The target is a putative gamma-glutamylcyclotransferase from Actinomycetes.

Target sequence: MSSSTSNLAATESGFSGRLGVLSSPPEPLFTYGTLMFPEVLQALLGRVPVSVEASVEGWRAVAIPDVSYPALVPGPGVARGRVLLDLRREDWPILDAYENTIYDLRPLDVTPTEHRAVAYVCPTSDGLTDVDWDRERFAAEELADFAPRCARWRELAFP

Starting nanobody, numbered sequentially rather than by an antibody scheme: QVQLVESGGGLVQAGGSLRLSCAASGIIFSISHTGWYRQAPGKERELVAGIFFGSGIIYYADSVKGRFTISRDNAKNTVYLQMNSLKPEDTAVYYCAALSSSSNLEPYWGQGTQVTVSS

Backbone model:
């Protein structure tokens, strides 16, 4: 365990704050936005966790005005993404600090998995668009600049 | 926009104490953590102490553990760094920084406050 990782670990077997909703062991994380991309995961965690394709019915990943990442909100249809299967306890504080502070962490029933995963969801649609987030455009046009910014953020936040 | 204003620096003898303050104003809801960084002449800026608002985790650099204490006053939107048992090697410009979550990956920096510890 790296010295920077040990400085970030929770003090007890359970997590605190928003992470307090997690079971023991923690549920896998459903990703629908920037965390689907190996380049971002590598920048934040120093590795790429094992993942599988998944979806959630009754949710949408929508574009947010003036930013390059999406929000997950209730809505008609299916949100497609990936479930991260082998997250370590030390990964969670990093991912939680990375995720928007206004999001809730909630269990969702993902398909085709038999287990509930958790996801960071936006508790309100206020200030969001009604436009689906374009993951292919993000990958083609923004990811190359976005991933290095994640790495700088990571180094500043969790040396 | 977030504005950060540091205060509390100065000249102190070795073994003495100082308390730094970082007052934040503006749109502070997006901030995931606030930290104190320092930069000594000829060295790179380093994280000294930080508070992660979501998890509540507090970080200290090994060189300051047991001597420095970070705390915050939510009512005043202010983060403090209590620096005790100061050593000449603590001499640096101390910067407060606020880091946003994924909504803005670029940090907001204060202008810095000088701390000088004489032997």
């Amino acid at each position: 365990m790296s010295s920077s990782t040990s400085n970030l670990a929770a003090t007890e077997s359970g997590f605190s704050g928003r992470l307090g909703v997690l079971s023991s062991p923690p549920e896998p994380l459903f990703t629908y936005g920037t965390l689907m991309f190996p380049e971002v995961l590598q920048a934040l965690l120093g590795r790429v966790p094992v993942s599988v394709e998944a979806s959630v019915e009754g949710w949408r990943a929508v574009a947010i005005p003036d930013v390059s990442y999406p929000a997950l909100v209730p809505g008609p249809g299916v949100a497609r993404g990936r479930v991260l299967l082998d997250l370590r306890r030390e990964d969670w504080p990093i991912l939680d600090a990375y995720e928007n502070t206004i999001y809730d962490l909630r269990p969702l029933d993902v398909t085709p998995t038999e287990h509930r995963a958790v996801a960071y969801v936006c508790p309100t649609s206020d200030g969001l668009t009604d436009v689906d987030w374009d993951r292919e455009r993000f990958a083609a046009e923004e990811l190359a600049d976005f991933a290095p910014r994640c790495a700088r953020w990571r180094e500043l936040a969790f040396p | 926009q977030v504005q950060l204003v540091e205060s509390g620096g100065g000249l102190v003898q070795a073994g003495g104490s100082l308390r730094l303050s970082c007052a934040a104003s503006g749109i502070i809801f997006s901030i995931s953590h606030t930290g104190w960084y320092r930069q000594a002449p000829g060295k790179e800026r380093e994280l000294v102490a930080g508070i992660f608002f979501g998890s509540g985790i507090i970080y200290y650099a090994d060189s300051v553990k047991g001597r420095f204490t970070i705390s915050r006053d939510n009512a005043k939107n202010t983060v403090y760094l209590q620096m005790n048992s100061l050593k000449p090697e603590d001499t640096a410009v101390y910067y407060c920084a606020a880091l946003s979550s994924s909504s803005n990956l670029e940090p907001y920096w204060g202008q810095g406050t000088q701390v000088t510890v004489s032997s």

All structures and outcomes here are computed, and none has been tested by experiment.

The first design changes the binder's Ile57 to Leu, Ser101 to Tyr, Leu105 to Met and Pro107 to Ala, for a predicted loss. In the parent, the best design so far, Leu105 of CDR3 nestles among the target's Tyr98, Phe146, Arg149, Cys150 and Trp153, while Ile57 meets target Pro93 and Pro107 meets target Leu156. The edited binder cannot be placed reliably, so no single edit can be blamed.

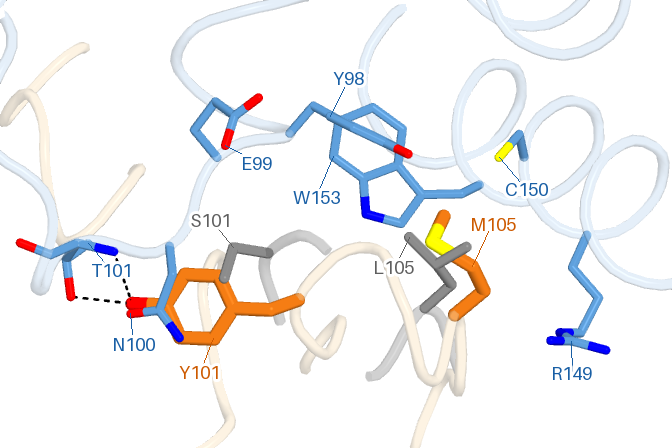
Leu105 to Met and Ser101 to Tyr near target Tyr98 and Trp153, with old side chains gray, new ones orange and target residues blue. These views use one predicted model apiece and draw its polar contacts as dashes; a bond that most other predictions lack is treated as absent in the text.

Phe52 to Trp, in CDR2, leaves predicted binding about the same. Phe lies against the target's Ala157 and Phe158, and the larger indole also reaches its Ala97 and Trp153. The added contact brings no clear benefit, so Phe stays.

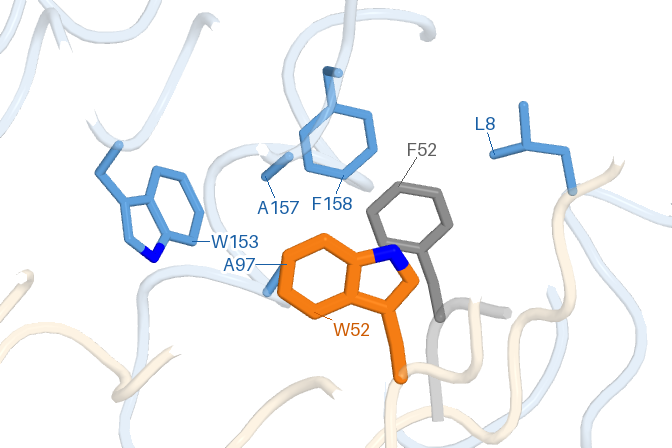
Phe52 to Trp with target Ala97, Trp153, Ala157 and Phe158.

Ser30 to Asn with Ser102 to Lys gives a predicted gain. Position 30, in CDR1, only grazes the target either way. Lys102 keeps the backbone-to-backbone hydrogen bond that Ser made with target Tyr98, lies along target Tyr69, and forms a salt bridge with target Glu99. A long chain with a positive tip suits aromatic rings beside an acid, making Lys the likelier contributor, though it is not tested alone. Both edits carry forward.

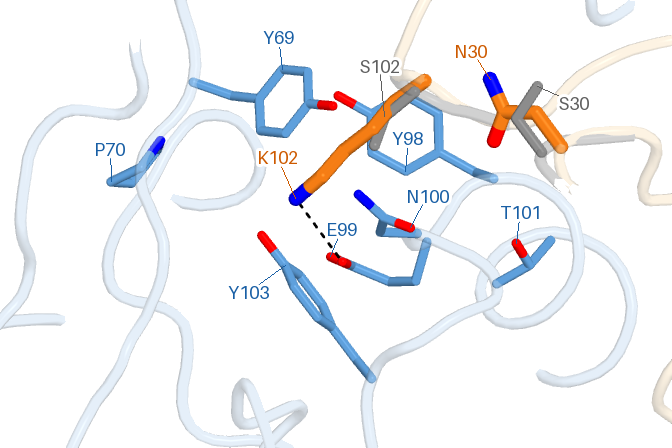
Ser102 to Lys and Ser30 to Asn with target Tyr69, Tyr98, Glu99 and Thr101.

Combining Phe52 to Leu with Lys102 to Tyr is computed to be strongly unfavorable. No dependable complex emerges. Leu removes an aromatic ring from beside target Phe158, and Tyr cannot form the salt bridge to target Glu99; either could matter.

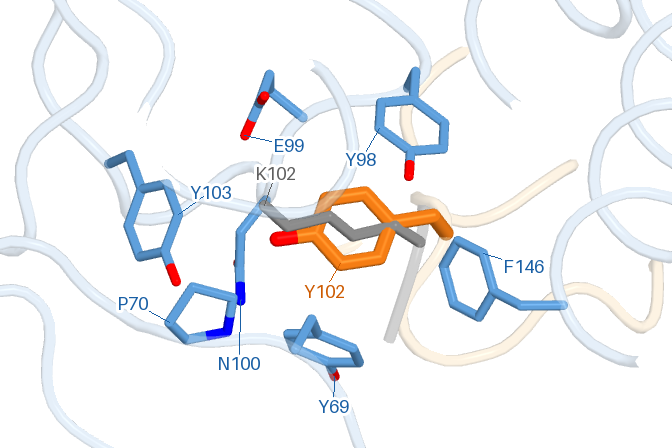
Lys102 to Tyr with target Tyr69, Tyr98 and Glu99.

With Phe52 to Tyr, the model finds binding about as likely as before. The new hydroxyl allows a hydrogen bond to the backbone of target Ala157, and the ring stays against target Phe158, but the binder's Leu99 loses contact with target Trp153. These changes may cancel, and the parent is retained.

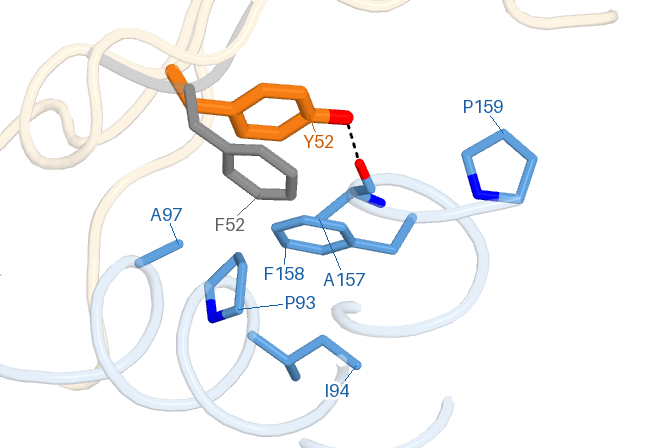
Phe52 to Tyr with target Ala97, Ala157 and Phe158.

Leu105 to Gln makes the design less likely to bind, by the model. Leu fills a largely hydrophobic pocket lined by the target's Tyr98, Phe146 and Trp153, whereas Gln finds no lasting contact. The binder moves, and its Phe29 and Ser32 lose their hold on target Thr101 and Ala97. Burying a polar amide is costly, which suggests that Leu anchors the whole arrangement.

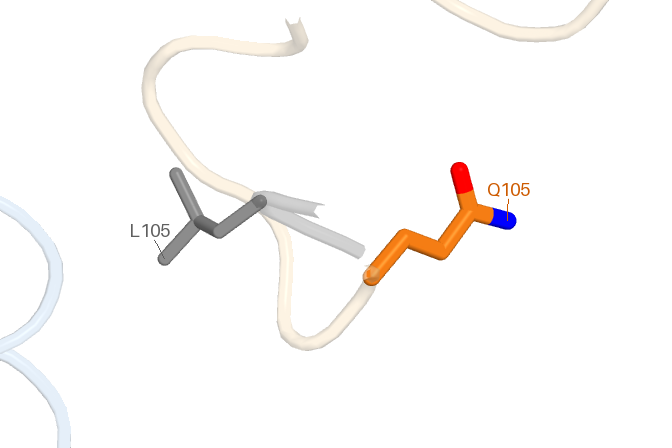
Leu105 to Gln, with the old binder overlaid on the new pose and no target residue near enough to draw.

Ile31 to Asn, Gly35 to Lys, Ser100 to Lys and Leu105 to Tyr together bring a large predicted loss. The model settles on no convincing placement. The design swaps out the apparent anchor and adds long, charged chains where small residues sat near the target's Phe158 and Trp153. Crowding is plausible, but the effects cannot be separated.

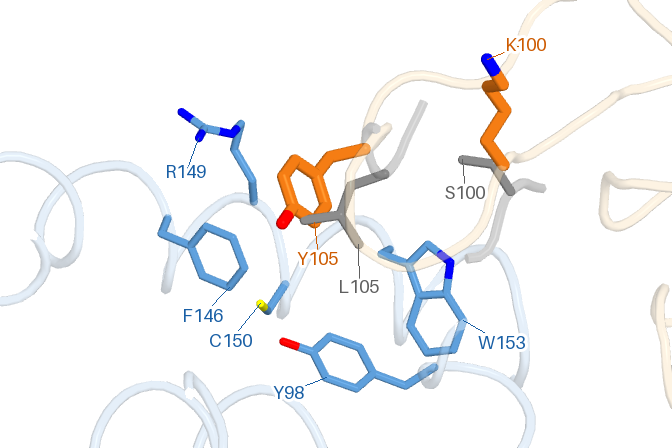
Leu105 to Tyr and Ser100 to Lys with target Tyr98, Phe146 and Trp153.

His33 to Trp, Ser101 to Thr, Lys102 to Ile and Leu105 to Gln are computed to be very unfavorable as a set. The binding geometry is left uncertain. Gln105 is already a predicted liability alone, Ile102 cannot pair with target Glu99, and Trp33 adds bulk where His touched the target's Trp153, Ala157 and Phe158.

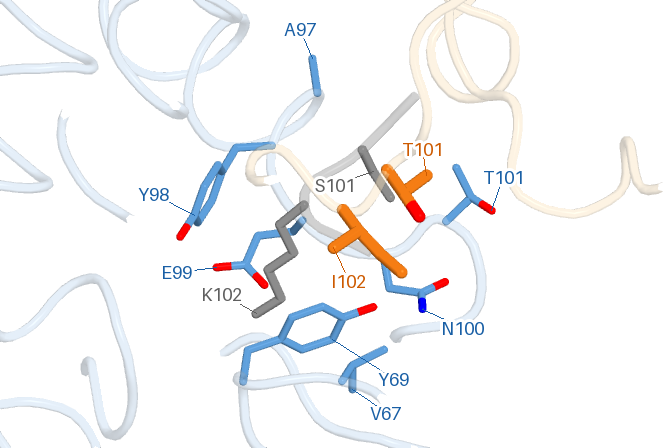
Lys102 to Ile and Ser101 to Thr with target Tyr69, Tyr98 and Glu99.

The next design carries Phe52 to Tyr, Gly54 to Ser, Ile57 to Leu and Ser100 to Ile, and is more likely to bind, by the model. Tyr52 again bonds to the backbone of target Ala157. Where Gly made only glancing contact, Ser54 rests against target Arg18 with a backbone-to-backbone hydrogen bond, and the binder's Ser55 now engages target Leu19 and Asp96. Leu57 keeps the contact with target Pro93, and Ile100 the backbone bond to target Trp153. Since Tyr52 alone is neutral, better seating of CDR2 around positions 54 and 55 is a reasonable inference. All four edits enter the parent.

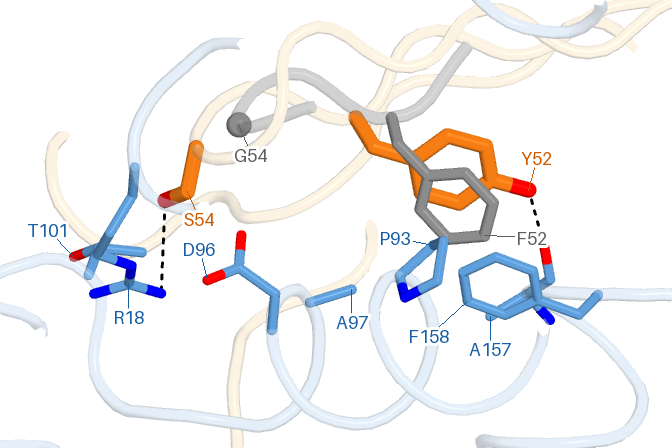
Phe52 to Tyr and Gly54 to Ser with target Arg18, Asp96, Ala157 and Phe158.

Asn104 to Ser, in CDR3, is computed to be favorable and is kept. Asn had no persistent contact, and Ser only brushes target Arg149, so the contacts do little to explain the result.

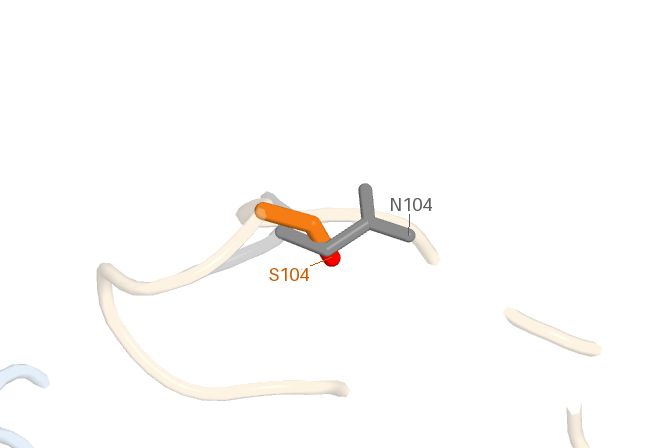
Asn104 to Ser, with no target residue close enough to show.

A large predicted loss follows Ser55 to Asn, Tyr59 to Trp, Ser103 to Ile and Leu105 to Tyr. Asn55 adds hydrogen bonds to the target's Gly17, Pro93 and Asp96, and Trp59 stays against target Pro159. However, Ile103 leaves target Tyr69, and Tyr105 sits outside the pocket, by target Asp145, Pro148, Arg149 and Arg152. The binder is displaced, and its Ser32 lets go of target Ala97. New hydrogen bonds apparently cannot make up for a vacated hydrophobic pocket.

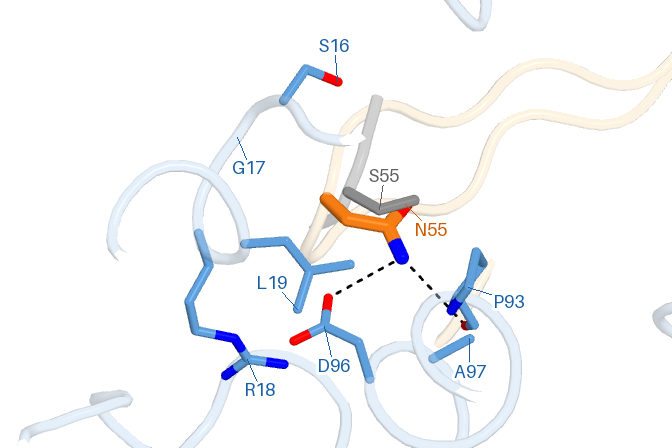
Ser55 to Asn with target Ser16, Gly17, Pro93 and Asp96.

Ser101 to Gly leaves the binder less likely to bind, by the model. Both residues only skim the target around its Ala97 and Tyr98, but the neighboring binder residue Ile100 loses its backbone hydrogen bond to target Trp153. Glycine's flexibility may loosen CDR3 in this parent.

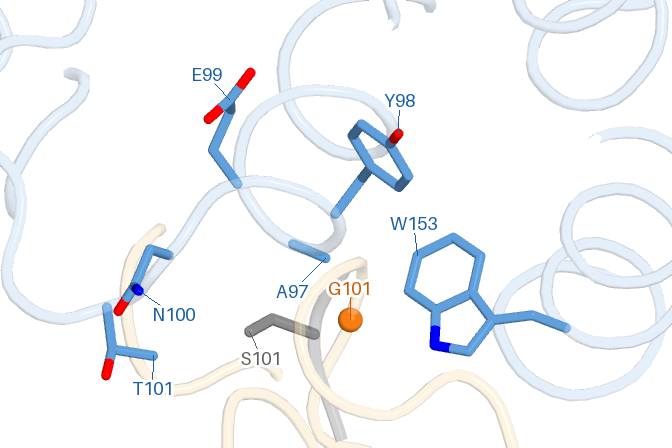
Ser101 to Gly with target Ala97, Tyr98 and Trp153.

For Ser54 to Asp, the result is a predicted loss. Asp still touches target Arg18 and bonds to its backbone, but brings a negative charge close to target Asp96. The binder's Tyr52 and Ser55 lose their bonds to target Ala157 and Asp96, despite added contacts from its His33 and Tyr37. Repulsion between the two acids probably unsettles CDR2.

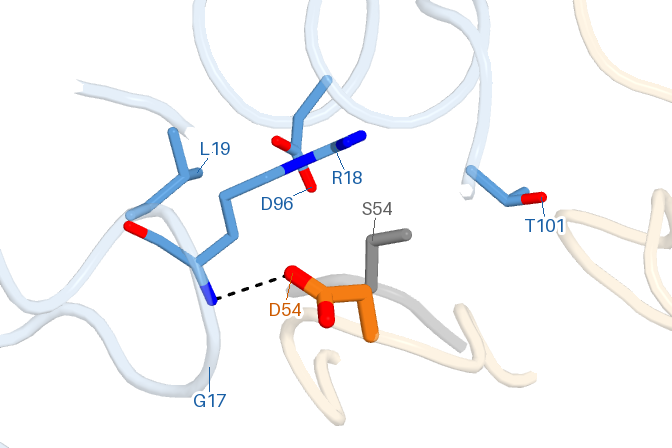
Ser54 to Asp with target Gly17, Arg18 and Asp96.

Phe29 to Asp, Ser32 to Ala, Ser101 to Gly and Pro107 to Asp yield a predicted gain. Asp29 preserves the backbone hydrogen bond to target Thr101. Ala32 gives up a hydrogen bond to target Ala97 while still touching it, and the binder's Tyr59 loses contact with target Pro159. Asp107 stays against target Leu156 and adds a salt bridge to target Arg152, the most visible candidate for the gain. Gly101, unfavorable alone, may be outweighed or better tolerated here, where Ile100 keeps its bond to target Trp153. All four carry forward.

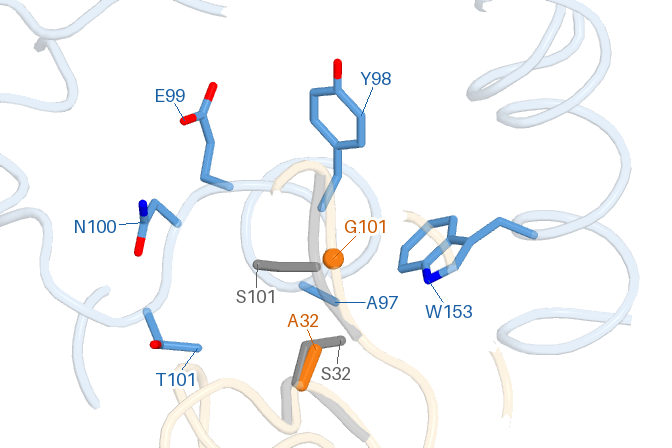
Ser101 to Gly and Ser32 to Ala with target Ala97, Tyr98 and Trp153.

With Ser54 to Tyr, Leu99 to Met, Ile100 to Leu and Lys102 to Trp, the design is far less likely to bind, by the model. There is no trustworthy complex to inspect. The edits replace the serine bonded to target Arg18, the lysine paired with target Glu99, and two residues that meet target Trp153, so several causes are possible.

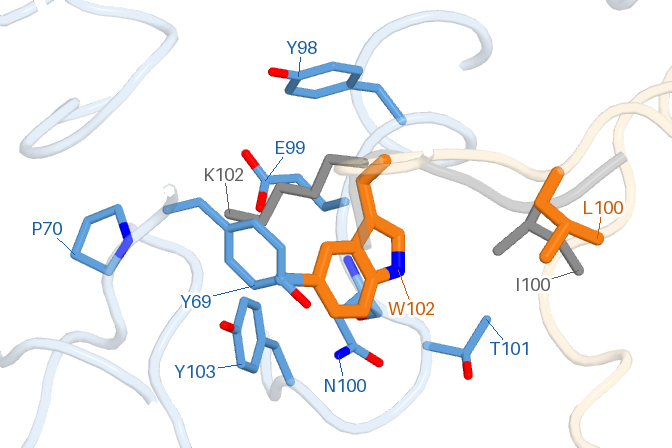
Lys102 to Trp and Ile100 to Leu with target Tyr69, Tyr98 and Glu99.

Ser55 to Glu with Leu57 to Met is computed to be unfavorable. Met retains the contact with target Pro93. Glu keeps the backbone bond to target Ser16 but loses target Asp96 and Leu19, while the binder's Ser54 and Asp29 lose their bonds to target Arg18 and Thr101. An acid near target Asp96 is again the suspect, although it is not isolated here.

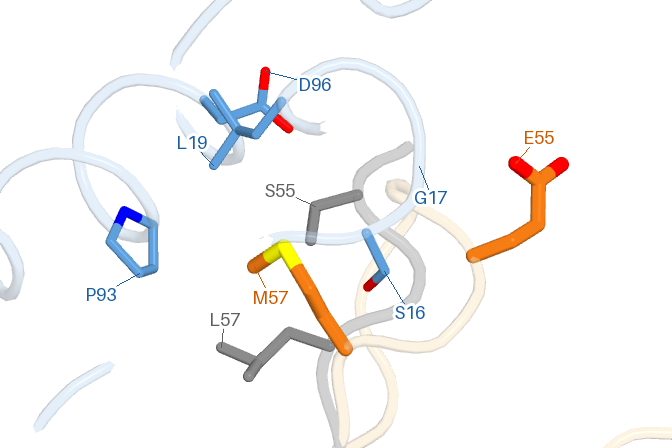
Ser55 to Glu and Leu57 to Met with target Ser16, Leu19, Pro93 and Asp96, the old binder overlaid on the new pose.

The best design overall is the one that adds Asp29, Ala32, Gly101 and Asp107. It also inherits Asn30, Tyr52, Ser54, Leu57, Ile100, Lys102 and Ser104. Its interface is modelled with confidence and represents a large predicted gain over the start.

Final sequence: QVQLVESGGGLVQAGGSLRLSCAASGIIDNIAHTGWYRQAPGKERELVAGIYFSSGLIYYADSVKGRFTISRDNAKNTVYLQMNSLKPEDTAVYYCAALIGKSSLEDYWGQGTQVTVSS

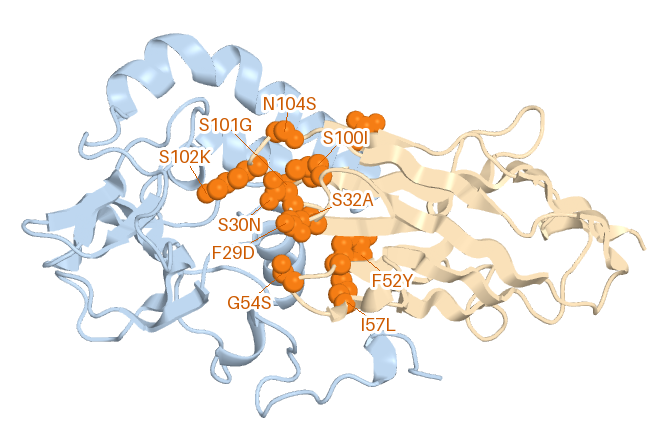
The whole final complex, with the target pale blue, the binder pale orange and side chains that differ from the start as orange spheres.

Against this target, the predictions favor a hydrophobic CDR3 core: Leu105 in the pocket formed by the target's Tyr98, Phe146, Arg149, Cys150 and Trp153, with Leu99 against its Trp153, Leu156 and Ala157. Complementary charges flank that core, Lys102 facing target Glu99 and Asp107 facing target Arg152, though each arrives with other edits. At binder position 104, Ser is preferred to Asn.

In CDR2, the predictions favor an aromatic ring at 52 beside target Phe158, small neutral serines at 54 and 55 along target Ser16 to Leu19, and an aliphatic chain at 57 against target Pro93. The framework's Tyr37 and Leu47 hold target Leu156 and Pro159, and CDR1 meets target Ala97 and Thr101. The predictions argue against acids near target Asp96, against Gly101 on its own, and against replacing Leu105 or Lys102, since every design that does so fares worse.